# Redesigning a minibinder for a bacterial pyridoxamine 5'-phosphate oxidase N-terminal domain-containing protein

Here is our target: MEFEEVRPHFETNHRGVITTFQANGAGHSSIVVCGAYQGNAAFVIVRGSSAKTRNLRRDPRCTVMSVSENWRTCAIVEGQATLMDYHNTDAEKMRVELREVFRACGDKDHPDWEEYDQAMVKQDAVIVLVKPDRVYGKLQ

And here is our starting binder: MDEEEFAKLSEREKRRVLRELVEEAVEPDGDFYEVVYFRIASVAKKDKGLYREFSARLRKAFSQ

Folding the sequences together gives this model.
């Protein structure tokens, strides 16, 4: 199964679970608001200090599952995360990309884009793009 | 509740809903933060003032 087969599911089902690896090798799972962006599963970590950020900086391997509200479909991307943050990416590029990933992970409108930009800087937000290595799920 | 249902609520009810969302995010690992943040932005999409107030409350709940 290729990413393009699950892309529509990620575009319409934004309830997600990310699984990352702790330093001791145990899995850590958390809820994310996910989508599809530029051929990757994508989400924003608003609080850059969170455990999932630390796990991904140490080990980029992860799994993202998008699940439908009615439990009848799911799409899973197993792959490797690329992280964009204010320390490795130009601030203007971060501003543009954080808005684009927000749109990809939900609705295209936000009540206050200027406040969003400021809030992301204040909280050291991280963009996560998961490059697909293996894709699976139940789409029907 | 979607943004249309939220928009029909009284001001007092809108504030109660947003306060409860912020409270749902408060847990030791902060694993619900993004879900709550995006939810506040979604339901308050047409109310910049409520979005600003409650997104700030959410940030403050996790600062020290």

Every structure and binding outcome we discuss comes from computation rather than measurement.

## F32A

Introducing F32A into the binder sharply decreases its predicted affinity. F32 packs against the target's I31, and with alanine there, the model cannot place the binder reliably. The ring may help seat this particular design, but we have no pose to check. We keep the starting design as our template, the best so far.

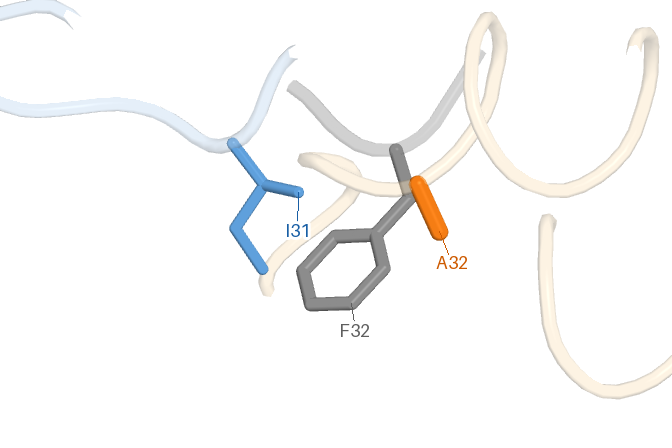
F32A beside the target's I31, with the old side chain gray, the new one orange and target residues blue. Throughout, dashed lines are the polar contacts of just the one model drawn; some don't hold up in repeat predictions, and the text doesn't count them.

## E34D, A41V, K45A and K46G

This candidate's affinity is estimated to be higher than the template's. In the binder's third helix, the shorter D34 keeps the salt bridge to target K52 and the hydrogen bond to the target's V46 backbone, but loses the one to R47. V41 adds target H110 to alanine's contacts with F102 and P111.

In the following loop, A45 gives up lysine's salt bridge to target D107 and rests on P111, while position 46 makes no lasting contact either way. Closer packing may help, though we cannot credit any one substitution. All four enter the template.

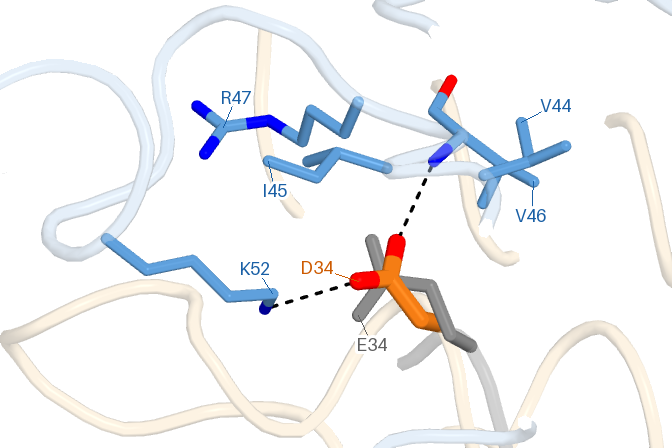
E34D with target residues V44, I45, V46, R47 and K52.

## A45L

The A45L variant, set against the template, is a weaker predicted binder. Both side chains touch target P111, so leucine's bulk finds no new partner. Binder F38 also loses target V46, perhaps because the helix shifts. We keep alanine.

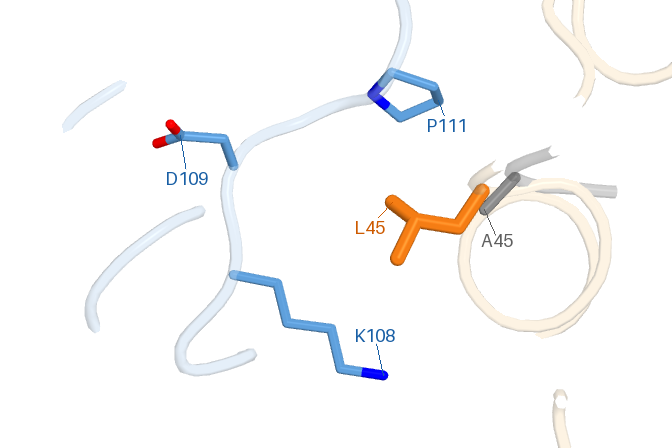
A45L with target residues K108, D109 and P111.

## V41I

Introducing V41I decreases the modelled affinity. Isoleucine retains target F102 and P111 but loses H110, and binder F38 again leaves target V46. Apparently one extra carbon is too much here, so valine stays.

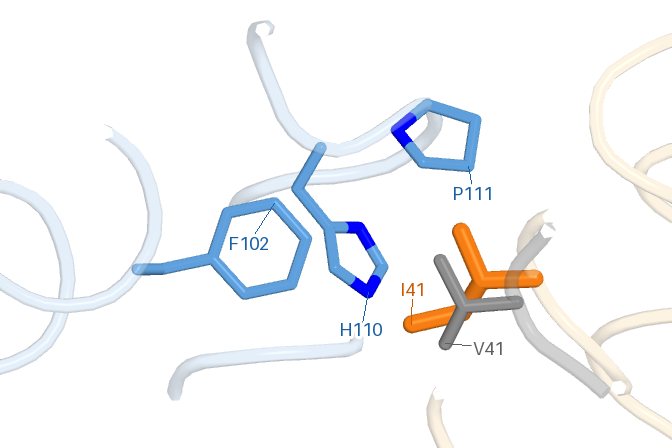
V41I with target residues F102, H110 and P111.

## D29S, Y37Q, V41L and R52K

We estimate this candidate's affinity to be far below the template's, and no trustworthy pose emerges. In the template, D29 hydrogen-bonds to target H28, Y37 lies against target V46, Y116 and M120, V41 sits by target F102, and R52 touches target E115. Losing the ring and enlarging valine are plausible causes, but we cannot separate them. The template stands.

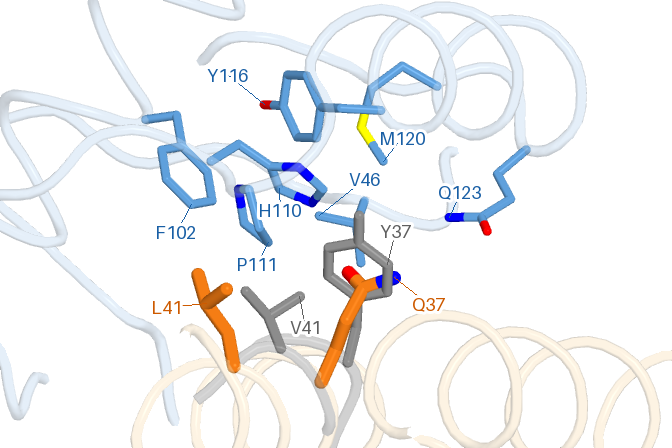
Y37Q and V41L with target residues including V46, F102, H110, Y116 and M120.

## D29G and R59E

Against the template, this variant is a much weaker predicted binder. Glycine loses the loop's contacts with target H28 and A51. In the fourth helix, E59 turns a like-charge encounter with target K122 into a salt bridge, but drops arginine's contacts with Q123. That attractive charge pair evidently cannot offset the other changes, and we keep neither substitution.

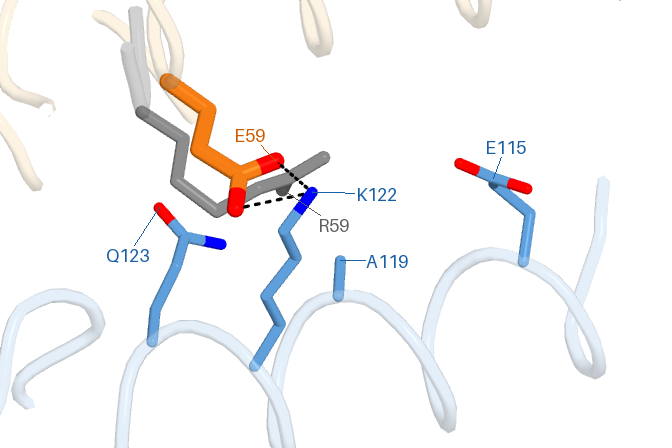
R59E with target residues E115, A119, K122 and Q123.

## F62L

Introducing F62L, near the binder's C-terminus, lowers the computed affinity. Leucine still touches target R47 and even adds a hydrogen bond through its backbone. A flat aromatic ring probably suits arginine better than a branched chain does. We keep phenylalanine.

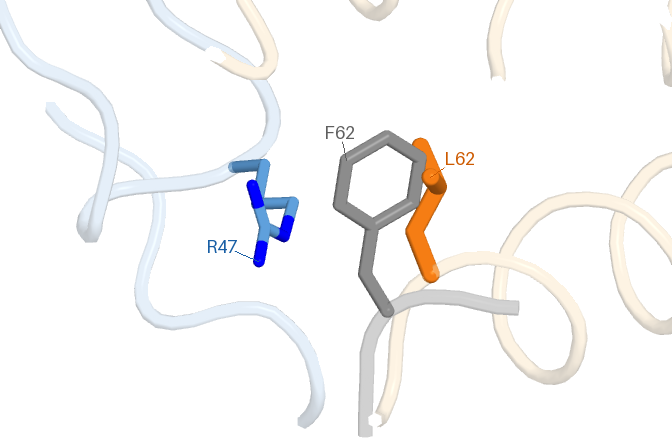
F62L beside the target's R47.

## Y37A

The Y37A variant's affinity is estimated to be far lower than the template's. Tyrosine spans target V46, Y116 and M120 and hydrogen-bonds to H110, whereas alanine only grazes V46. Binder D29 and D31 lose hydrogen bonds too, suggesting that the ring steadies the wider interface. Y37 stays.

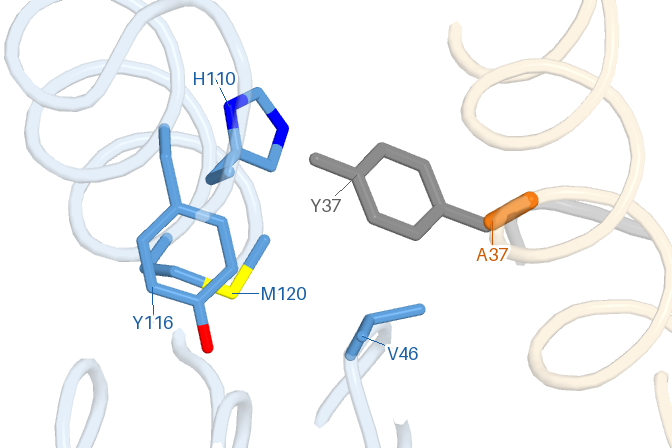
Y37A with target residues V46, H110, Y116 and M120.

## D31N, A45K, Y51E and F62L

This candidate is a far weaker predicted binder than the template, with no dependable pose. D31N removes the charge that pairs with target K52, and A45K enlarges the residue against target P111. Y51E puts an acid near the target's D112 and E115, where repulsion seems likely. F62L is already unfavorable alone. We cannot apportion the loss, and we discard all four.

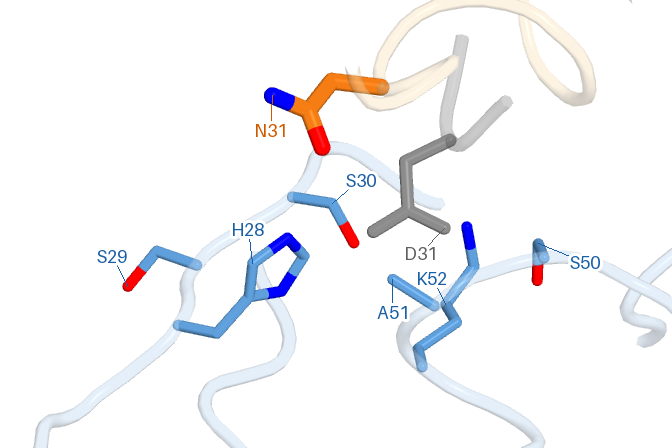
D31N with target residues H28, S29, S30, S50, A51 and K52.

## D29E and F38Y

Introducing this pair leaves predicted affinity about unchanged. E29 loses aspartate's contacts with target H28 and A51, while Y38 keeps target V33 and F102 but not V46. So those lost contacts appear dispensable, at least in this combination. The template remains.

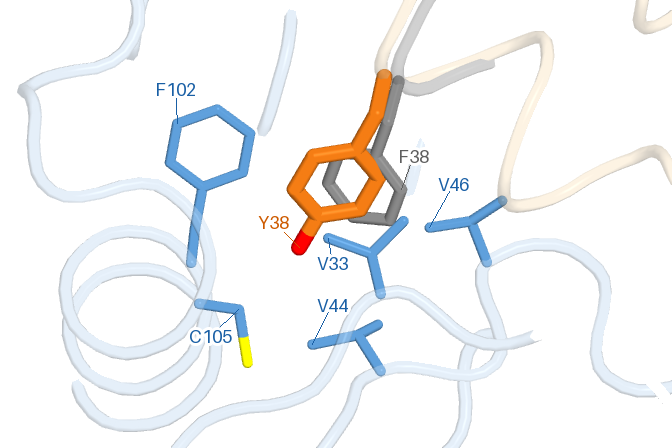
F38Y with target residues V33, V44, V46, F102 and C105.

## Y51R

The Y51R variant's affinity is estimated to exceed the template's. On the fourth helix, tyrosine hydrogen-bonds to target H110 and lies against D112 and E115. Arginine instead packs on target P111 and forms a salt bridge with E115, while binder K48 gains one with target D112. Positive charge seems to suit this acidic patch, even though binder Y37 loses its own bond to target H110. R51 joins the template.

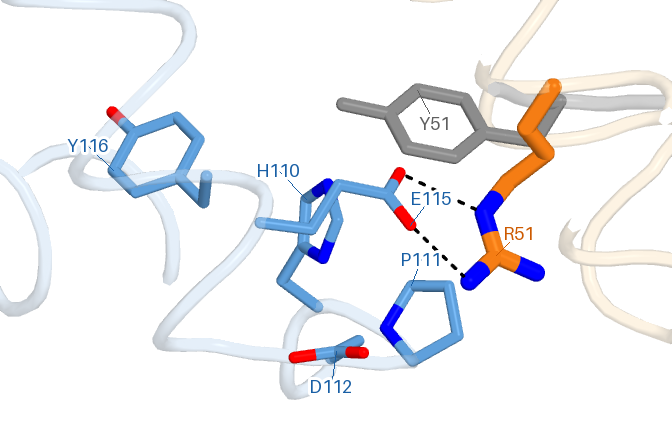
Y51R with target residues H110, P111, D112, E115 and Y116.

## V35A and R59Y

Set against the template, this variant is a roughly equivalent predicted binder. A35 only brushes target I31, where valine packs. Y59 keeps arginine's packing on target K122 and Q123 without the like charge. The substitutions may be neutral or may offset each other, and we adopt neither.

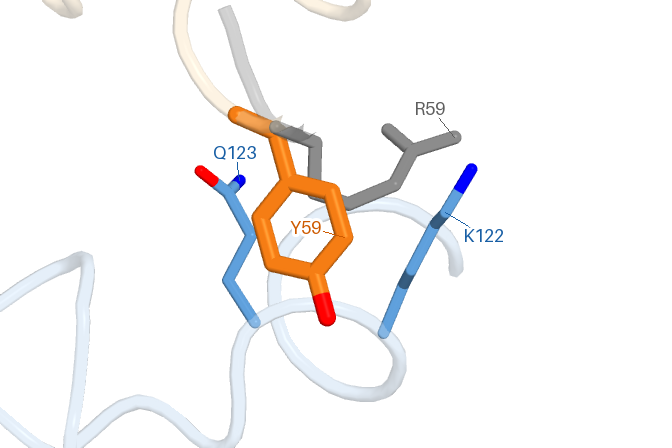
R59Y with target residues K122 and Q123.

## F32A and S55L

Introducing these two together increases the predicted affinity. A32 retains only a light touch on target I31, and L55 just reaches target E115, where serine has no steady partner. Binder D29 gains a hydrogen bond from its backbone to target R47.

Remember that F32A alone fares very poorly in the starting design. Its effect seems to depend on context, meaning L55, the earlier substitutions or both. These slim contacts do not explain the gain, but both substitutions enter the template.

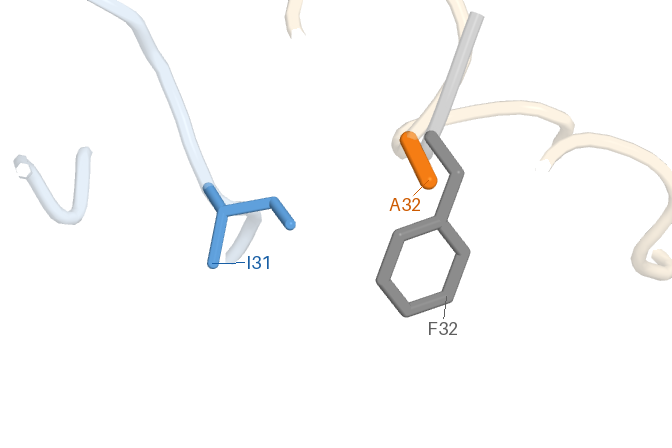
F32A beside the target's I31.

## R51H and L55M

Here the estimated affinity falls far below the template's. Histidine still touches target E115 but loses the salt bridge and the packing on P111. Methionine, like leucine, merely skims target E115. Shorter and mostly uncharged, H51 is the likelier cause, though we do not see it alone. We keep R51 and L55.

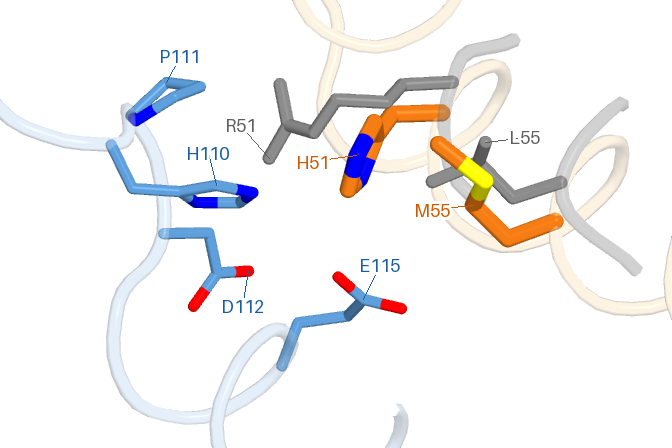
R51H and L55M with target residues H110, P111, D112 and E115.

## F54Y

The F54Y variant is predicted to bind about as well as the template. Neither ring, on the fourth helix, makes steady contact with the target, so the added hydroxyl probably has little to offer. We keep F54.

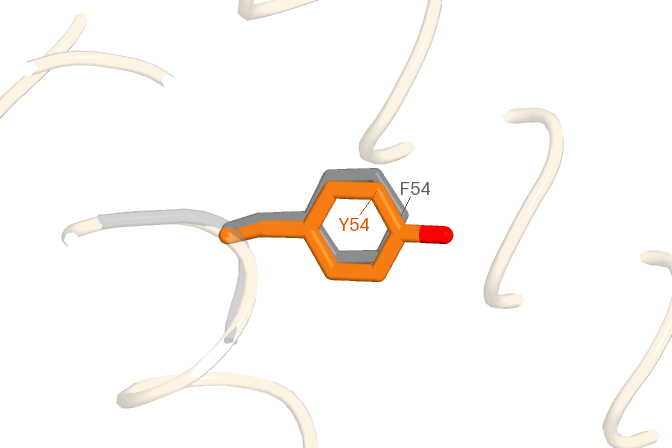
Close-up of F54Y, with no target residue near enough to draw.

## P28S

Introducing P28S, in the second helix, increases the computed affinity. Neither residue has a lasting target contact. Nearby, A32 settles onto target I31, while binder D29 and D34 lose hydrogen bonds to target R47 and binder Y33 loses its packing on target Q123. Removing proline may relax the backbone, but the contacts leave the gain unexplained. We carry S28 forward.

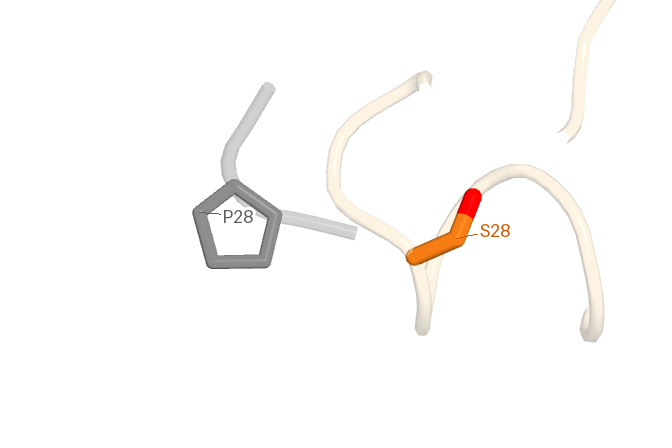
P28S with the old binder laid onto the new pose, and no target residue near enough to draw.

## What this target wants

Our best design carries P28S, F32A, E34D, A41V, K45A, K46G, Y51R and S55L. It has a confidently modelled interface and is predicted to bind far better than the start.

Here is its sequence: MDEEEFAKLSEREKRRVLRELVEEAVESDGDAYDVVYFRIVSVAAGDKGLRREFLARLRKAFSQ

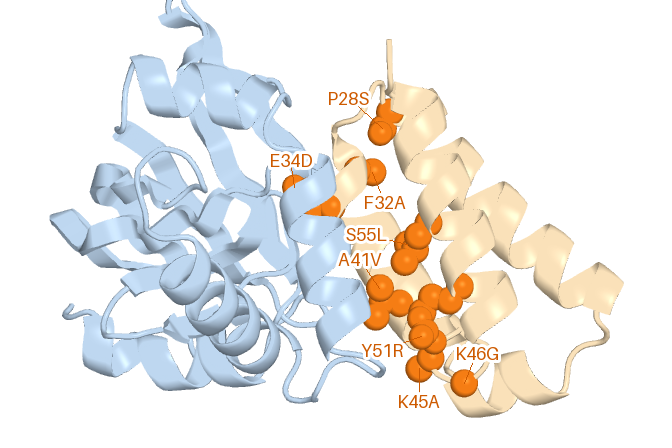
The final complex, with the target pale blue, the binder pale orange and side chains that differ from the start as orange spheres.

The predictions favor a third helix that supplies most of the packing. Binder position 37 needs a large side chain, here tyrosine, against target V46 and M120, and 38 an aromatic ring against target V33 and F102. Binder Y33 lies along target V46 and R47, while D31 and D34 supply polar contacts to target H28 and K52, respectively. Around target P111, compact residues fare best: valine at binder position 41 and alanine at 45.

On the fourth helix, the predictions favor positive charge, with binder R51 facing target E115 and K48 facing target D112, plus phenylalanine at 62 against target R47. Serine is preferred to proline at binder position 28, and alanine at 32 is supported only alongside other substitutions.

They argue against shrinking binder Y37, enlarging V41 or A45, trading F62 for leucine and, less certainly, removing the positive charge at 51.